# Nanobody mutations at the surface of a DsrE family protein

The target is a DsrE family protein from Nitrospirota: MTSPLLAEDRAGQQNQSDRQHRVVMHLNSGDEKVQRGVLNNIRHLYQALGHDRLQLELVVHGAGLGLVTKTRTTLGAELTQLKAEYGVQYTACSNTMKAMQVSREDLLDEVGDTVPAMVRLMERQEQGWAYIKP

The starting binder is a nanobody (VHH): EVQLVESGGGVVQPGGSLRLSCAASGFGFSDHAMYWYRQAAGIERELIAAISDKGSANYVDSVKGRFTISRDNSENTMYLQMNSLRAEDTGLYYCATSQNRRFDRRRIYWGQGTLVTVSS

In silico complex, binder last:
């Protein structure tokens, strides 16, 4: 396992050795300037580290839910672009959705998961993801 | 080689409509998100609309409700229907797509631009 097979696997998986950063980013603000700043931070992280060297999940809850809500967002085109270009994952807090009577159909199509935000943030950190709250 | 050619720009009065087209070639059009940008004089190009490879369309706030981005994968063409045009919509309109490059990881390809002038 360790020598010849691993060497062939590494040679055939050179892109995998470049993908070593995992970030979960936490947003709970409804302030558009804060939301725009977070999206700029995401873009700058990908620019600094390289498209294939970063996996990033943005978890929104509380007042931040409006960022991914079709009727409330002012940044939907940017979210589409970040997902298309970099594969950013968007996760909305299911507890916030219940509290605000927001359904999945009210969220941008780009949202992948709806789960309790604190649980997802905890799980990603237990899995070794870096936690960032701008 | 990636080629993007915009057409449909022109002069129109406020409240008028225009439809822009972007003919694409040299890449797997149906597998890529497509974008419209605009550039007013003295200002950097700004993203105004995005459409994913699956057809999800999203807009910046200043055009939301007035502009509609769409795509026809059988014709390798993207469109921007612009309604209720305002003077501030005047500018060069570019279609764009992104391709990964070996060292840069990402490169944006642009068309030549098509001019839209909204004036009374």
């Amino acid at each position: 396992m360790t020598s010849p097979l691993l060497a062939e696997d590494r040679a055939g998986q050179q892109n995998q050795s470049d993908r070593q950063h995992r970030v979960v980013m936490h947003l709970n603000s409804g302030d558009e300037k804060v939301q725009r700043g977070v999206l700029n931070n995401i873009r700058h992280l990908y620019q600094a580290l390289g498209h294939d060297r970063l996996q990033l999940e943005l978890v929104v809850h509380g007042a931040g839910l409006g960022l991914v809500t079709k009727t409330r967002t002012t940044l939907g085109a940017e979210l589409t672009q970040l997902k298309a270009e970099y594969g950013v994952q968007y996760t909305a807090c299911s507890n916030t959705m219940k509290a605000m009577q927001v359904s999945r159909e009210d969220l941008l199509d780009e949202v992948g998961d709806t789960v309790p935000a604190m649980v997802r943030l905890m799980e990603r950190q237990e899995q070794g993801w870096a936690y960032i709250k701008p | 080689e990636v080629q993007l050619v915009e057409s449909g720009g022109g002069v129109v009065q406020p409240g008028g409509s225009l439809r822009l087209s972007c003919a694409a070639s040299g890449f797997g059009f149906s597998d890529h998100a497509m974008y419209w940008y605009r550039q007013a004089a003295g200002i950097e190009r700004e993203l105004i609309a995005a459409i994913s490879d699956k057809g999800s369309a999203n807009y910046v706030d200043s055009v939301k409700g007035r502009f509609t981005i769409s795509r026809d994968n059988s014709e390798n063409t993207m469109y921007l229907q612009m309604n209720s045009l305002r003077a501030e919509d005047t500018g060069l309109y570019y279609c764009a797509t992104s391709q990964n490059r070996r060292f840069d990881r990402r490169r944006i390809y642009w068309g030549q631009g098509t001019l839209v002038t909204v004036s009374s």

All structures and binding effects here are predicted by computation, and none is measured. Numbering runs sequentially along each chain and follows no antibody scheme.

The site centres on a target helix spanning Gly76 to Tyr86, with loops around His51, Lys70 to Thr74, and Leu108 to Glu110. Binder Tyr35, Tyr37, Leu47 and Ala50 meet the helix between target Ala77 and Gln81, while binder Arg106 rests against Glu85. Binder Ser56 and Asn58 hydrogen-bond to target Glu110, and binder Asp61 and Lys64 reach the Lys70 loop.

Each trial is compared with the working design, the best variant so far, beginning with the starting nanobody.

## Trial 1: Ser52→Thr

Problem: What does Ser52→Thr do by adding a methyl group in the binder's second binding loop, CDR2?

Solution: The variant is predicted to bind far worse, so serine stays. Ser52 only grazes target Thr80, yet with threonine the binder cannot be placed reliably. The branched side chain may fit poorly, but so light a contact does not explain the loss.

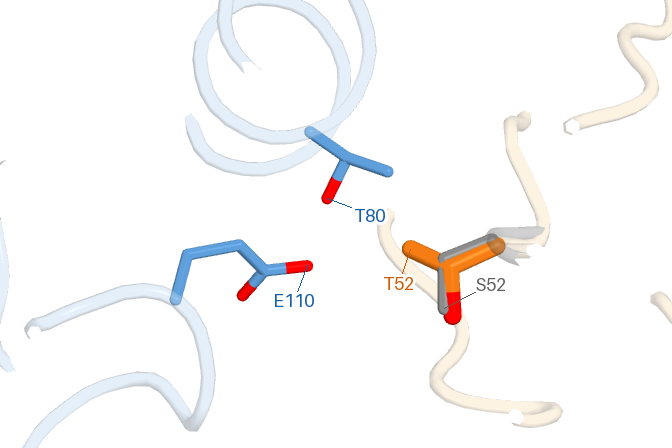
Ser52→Thr overlaid on the earlier pose, with the old side chain gray, the new one orange, and target Thr80 and Glu110 blue. Here and below, any dashes link polar atoms that lie close in one sampled model; only those that persist from model to model count as bonds in the text.

## Trial 2: Tyr35→Asn

Problem: How does Tyr35→Asn fare, exchanging an aromatic ring in CDR1 for a short amide?

Solution: The predicted effect is strongly negative, and tyrosine is kept. Tyr35 lies against target Gln81, whereas the asparagine variant has no dependable binding geometry. The ring probably supplies a broad packing surface that the amide lacks.

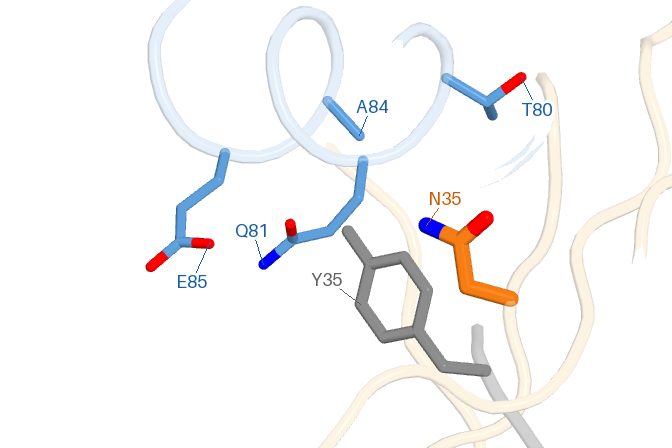
Tyr35→Asn beside target Thr80, Gln81, Ala84 and Glu85.

## Trial 3: Ala50→Leu

Problem: What follows from Ala50→Leu, which enlarges a hydrophobic side chain in CDR2?

Solution: Predicted binding is much worse, so alanine remains. Its methyl group nestles against target Ala77 and Thr80, and with leucine no convincing complex emerges. Extra hydrophobic surface helps only where it fits, and the helix likely leaves little room.

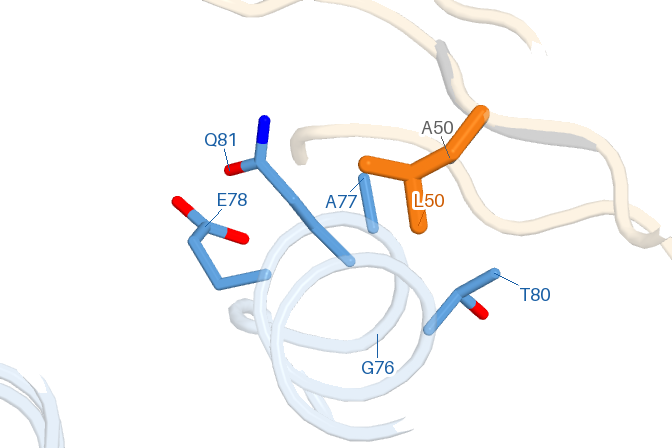
Ala50→Leu overlaid on the earlier pose, beside target Gly76 to Gln81.

## Trial 4: Ser98→Lys

Problem: Ser98→Lys puts a long, positive side chain in CDR3. What is the effect?

Solution: It is predicted to be sharply negative, and the mutation is dropped. Ser98 brushes target Glu85. Lysine could in principle pair with that acid, but the variant's placement is uncertain, perhaps because lysine is too long for the space.

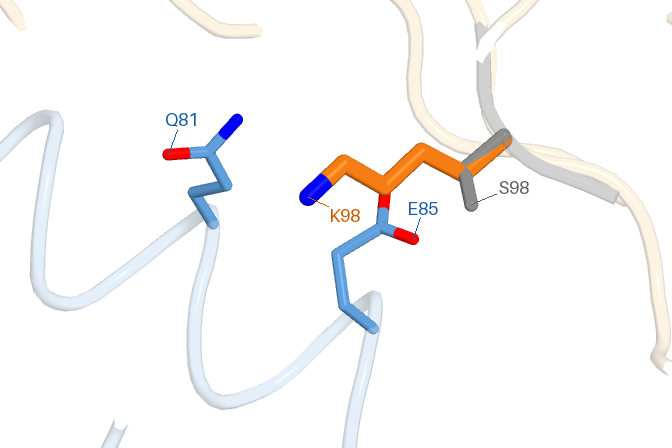
Ser98→Lys overlaid on the earlier pose, near target Gln81 and Glu85.

## Trial 5: Asn100→Arg

Problem: What happens when Asn100→Arg adds length and positive charge farther along CDR3?

Solution: This variant is predicted to bind better and becomes the working design. Asparagine hardly reaches target His51, while arginine hydrogen-bonds to it and forms a salt bridge with target Asp52. Its reach and charged tip appear to suit this polar loop.

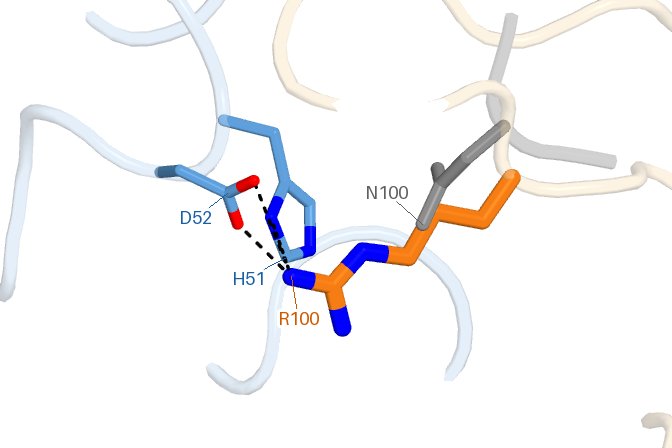
Asn100→Arg with target His51 and Asp52.

## Trial 6: Asp104→Gly

Problem: How does the binder respond when Asp104→Gly removes an acidic side chain from CDR3?

Solution: Predicted binding is about the same, and the working design keeps aspartate. Asp104 forms a salt bridge with target Arg53, whereas glycine merely skims target His51 and Asp52. Greater backbone freedom may offset the lost charge pair.

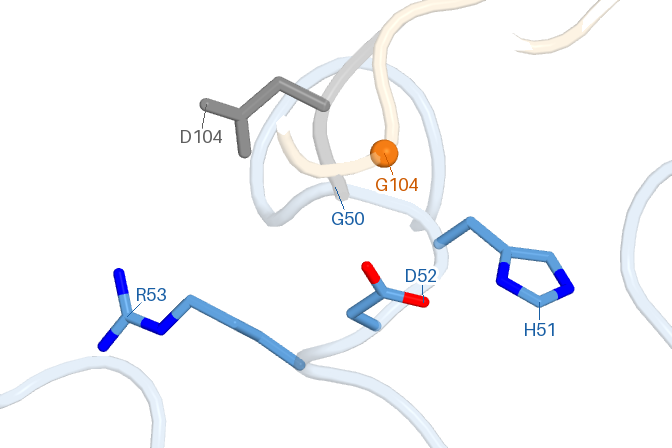
Asp104→Gly beside target Gly50, His51, Asp52 and Arg53.

## Trial 7: Ala50→Tyr

Problem: What does an aromatic ring do in CDR2, introduced by Ala50→Tyr?

Solution: The nanobody is predicted to bind far worse, so Ala50 stays. Alanine's close fit with target Ala77 and Thr80 gives way to an unreliable arrangement. Since leucine and tyrosine both fare badly, size is the likely shared cause.

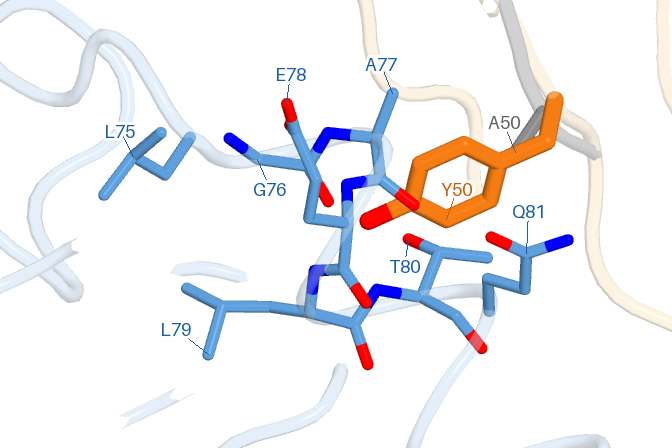
Ala50→Tyr overlaid on the earlier pose, beside target Leu75 to Gln81.

## Trial 8: Tyr35→Thr

Problem: Tyr35→Thr keeps a hydroxyl in CDR1 on a smaller side chain. How does it compare?

Solution: A large negative effect is predicted, and tyrosine remains. Tyr35 covers part of target Gln81, but the threonine variant finds no well-defined position. A hydroxyl so near the backbone seems no substitute for the ring's reach and surface.

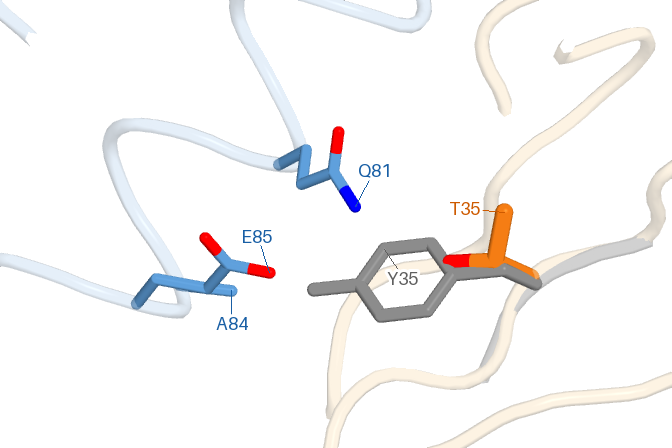
Tyr35→Thr overlaid on the earlier pose, near target Gln81, Ala84 and Glu85.

## Trial 9: Arg106→Val

Problem: What comes of Arg106→Val, which trades a long, charged CDR3 residue for a compact hydrophobic one?

Solution: The predicted effect is positive, and Val106 joins Arg100 in the working design. Arg106 leans on target Glu85 and Tyr86 and hydrogen-bonds to the Glu85 backbone. Valine gives up that bond, keeps both packing partners and adds target His51.

The neighbours adjust too. Binder Ser98 gains a hydrogen bond to target Glu85, and binder Asp104 gains a backbone-to-backbone bond with His51. Binder Arg100 loses its salt bridge with Asp52 but now bonds to the Glu85 backbone. Valine may let CDR3 settle more closely between helix and loop.

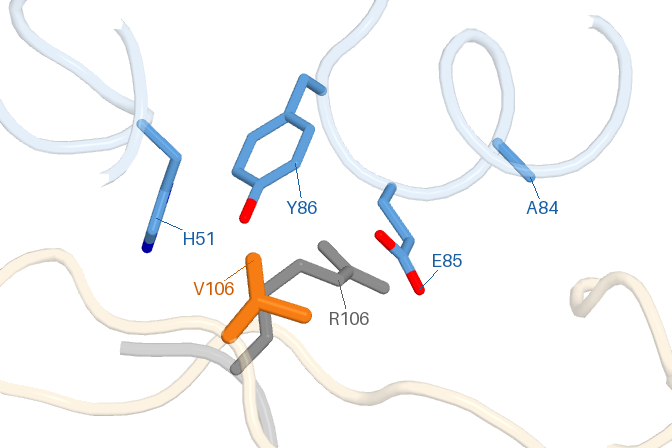
Arg106→Val among target His51, Ala84, Glu85 and Tyr86.

## Trial 10: Ala33→Leu

Problem: How does added hydrophobic bulk in CDR1 fare with Ala33→Leu?

Solution: Much worse binding is predicted, so alanine is retained. Ala33 makes only glancing contact with target Ala84, and the leucine variant yields no trustworthy complex. Crowding is plausible, since a light contact need not mean an empty pocket.

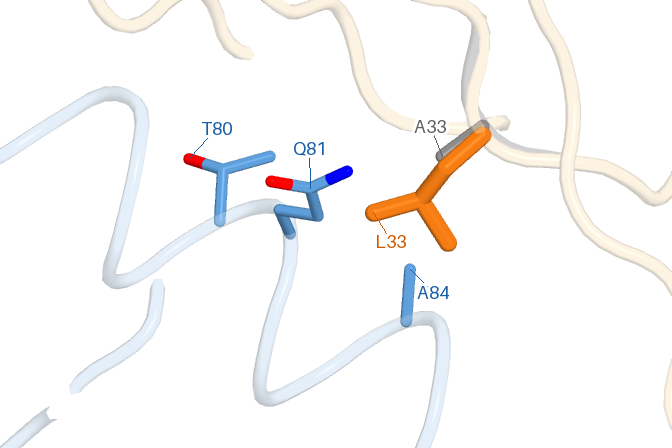
Ala33→Leu overlaid on the earlier pose, near target Thr80, Gln81 and Ala84.

## Trial 11: Tyr35→Lys

Problem: What changes when Tyr35→Lys places a long, flexible, charged chain in CDR1?

Solution: The variant is predicted to bind far worse and is set aside. Tyrosine packs against target Gln81, while lysine leaves the binder's position in doubt. Asparagine, threonine and lysine differ in length and charge but all lack a ring, suggesting that its flat surface matters.

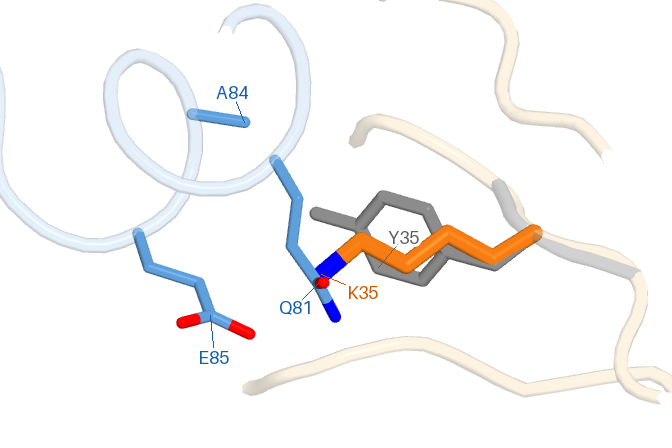
Tyr35→Lys overlaid on the earlier pose, near target Gln81, Ala84 and Glu85.

## Trial 12: Arg101→Asn

Problem: Arg101→Asn shortens and neutralizes a CDR3 side chain. What results?

Solution: The predicted effect is negative, so Arg101 stays. Arginine touches target His51 only lightly, and asparagine has no consistent partner. The whole binder shifts, however: its Tyr35 moves from target Gln81 to Thr80 and Ala84, its Tyr37 bonds to Glu85 instead of Gln81, and its Leu47 leaves Glu78. Arg101 may therefore help set the binder's orientation despite little direct contact.

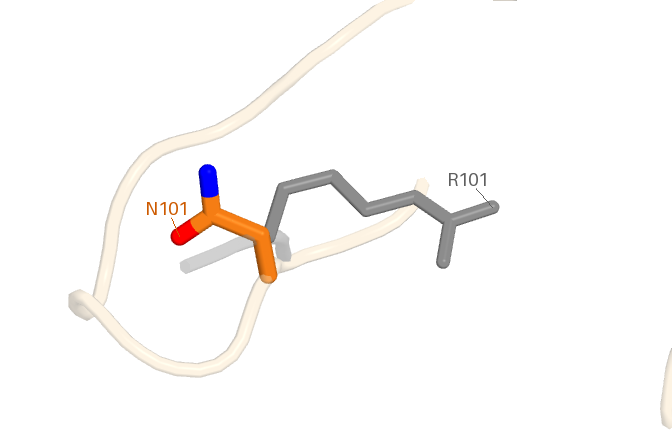
Arg101→Asn with the old binder overlaid on the new pose and no target residue near enough to draw.

## Trial 13: Asp104→Gly

Problem: What does Asp104→Gly do in a CDR3 that now carries Val106?

Solution: This time it is predicted to bind better, and Gly104 enters the working design. Here Asp104 rests against target Gly50 and sits near Asp52, another negative charge. Glycine preserves the backbone-to-backbone hydrogen bond with target His51 and presumably relieves the repulsion.

In trial 6, the same mutation removes a salt bridge instead. A mutation's value can thus change once a neighbour alters its surroundings.

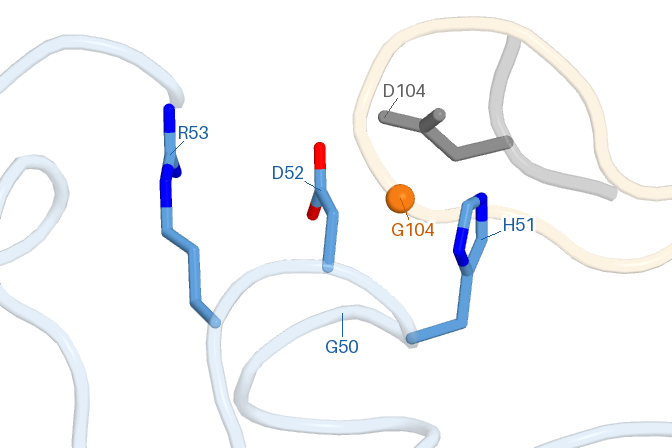
Asp104→Gly with target Gly50, His51, Asp52 and Arg53.

## Trial 14: Arg100→Pro

Problem: How does Arg100→Pro fare, constraining the CDR3 backbone with a ring?

Solution: Predicted binding becomes far worse, and arginine is kept. Arg100 lies against target His51 and hydrogen-bonds to the Glu85 backbone, whereas proline scarcely meets His51. Binder Arg101 also loses its backbone bond to His51, although binder Asn58 gains contact with target Ala77. Proline probably both removes a link across the site and reshapes the loop.

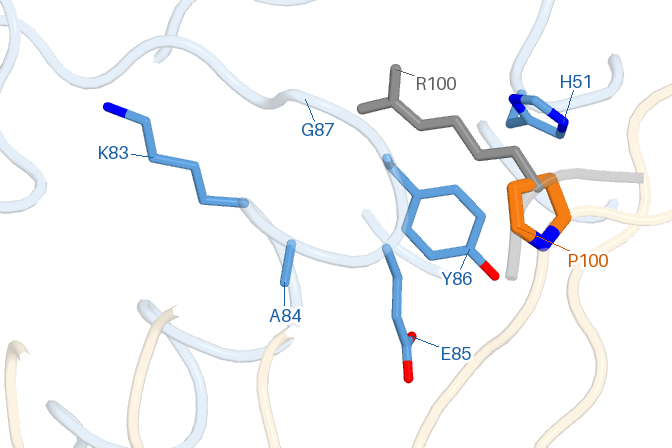
Arg100→Pro near target His51 and Lys83 to Gly87.

## Trial 15: Gly104→Lys

Problem: What is the effect of a positive charge at this CDR3 position, through Gly104→Lys?

Solution: The variant is predicted to bind worse, so glycine stays. Like glycine, lysine bonds through its backbone to target His51. Binder Phe103 gains a backbone bond to target Asp52 and binder Asn58 meets Ala77, but binder Ser98 loses its hydrogen bond to Glu85. With both aspartate and lysine trailing glycine in this background, the loop may prefer glycine's small size and flexibility to either charge.

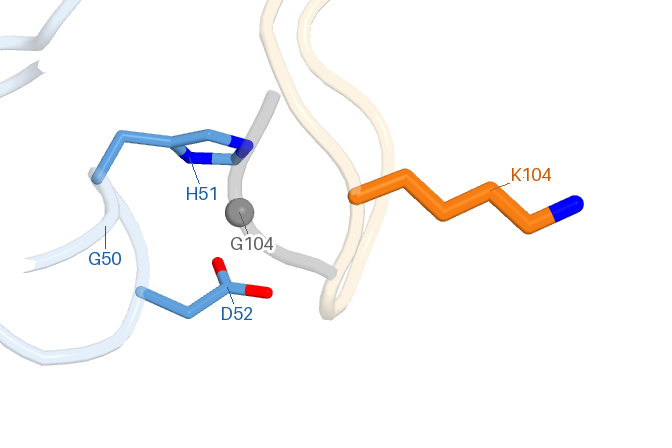
Gly104→Lys beside target Gly50, His51 and Asp52.

## Trial 16: Arg105→Leu

Problem: What happens when Arg105→Leu makes a charged CDR3 position hydrophobic?

Solution: The predicted effect is roughly neutral, and Arg105 remains. Both side chains only graze target His51, so neither seems to contribute much to the interface.

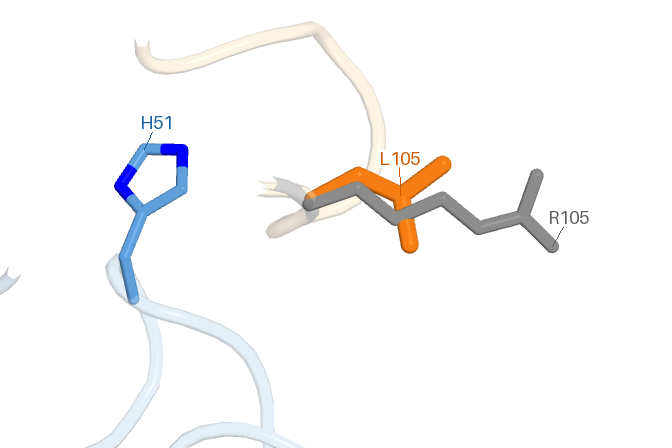
Arg105→Leu near target His51.

## Trial 17: Ile108→Thr

Problem: How does a smaller, more polar residue near the end of CDR3 compare, in Ile108→Thr?

Solution: Predicted binding is essentially unchanged, and Ile108 is retained. Isoleucine brushes target Gln81 and threonine brushes Glu85, apparently an exchange of one marginal contact for another.

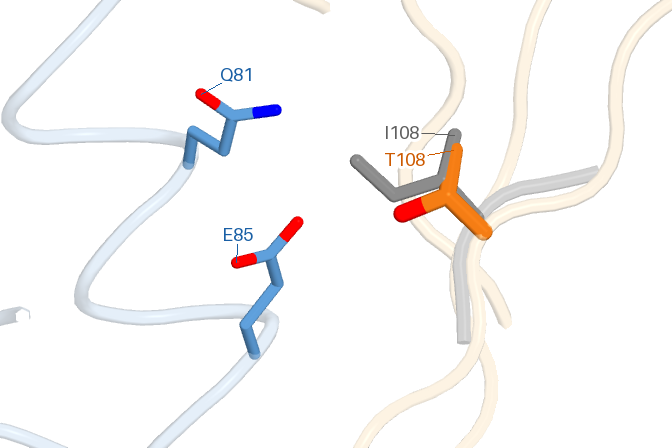
Ile108→Thr with target Gln81 and Glu85.

## The resulting design and what the target wants

The best design carries Asn100→Arg, Asp104→Gly and Arg106→Val. It is predicted to bind far better than the start, and its interface is modelled with confidence.

Its sequence is: EVQLVESGGGVVQPGGSLRLSCAASGFGFSDHAMYWYRQAAGIERELIAAISDKGSANYVDSVKGRFTISRDNSENTMYLQMNSLRAEDTGLYYCATSQRRRFGRVRIYWGQGTLVTVSS

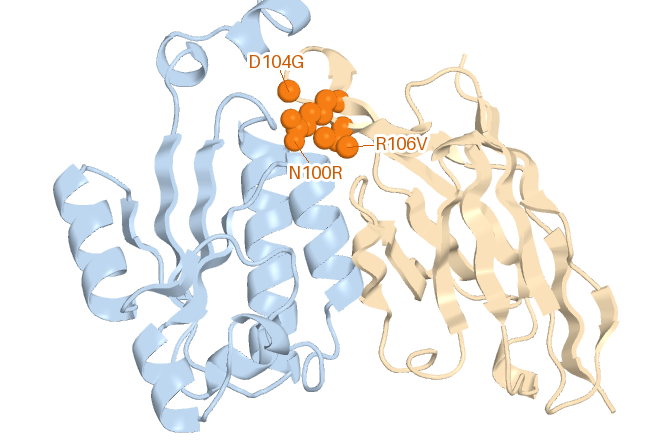
The whole final complex, with the target pale blue, the binder pale orange and the changes at binder positions 100, 104 and 106 as orange spheres.

Along the target helix, the predictions favor an aromatic binder Tyr35 against Gln81 and a small Ala50 against Ala77 and Thr80. Binder Tyr37 and Leu47 also engage Gln81, while polar Ser56, Asn58, Asp61 and Lys64 reach the flanking loops, although no trial tests alternatives to these six.

Where target His51 meets Glu85 and Tyr86, the predictions favor a closely fitted CDR3. That means a small hydrogen-bonding Ser98, a long Arg100 linking loop and helix, Arg101 and a flexible Gly104 bonding to His51 through their backbones, and a compact hydrophobic Val106. Binder positions 105 and 108 tolerate the replacements tried.

The predictions disfavor added bulk at binder positions 33, 50, 52 and 98, loss of the ring at 35, proline at 100, asparagine at 101 and, once Val106 is present, aspartate or lysine at 104.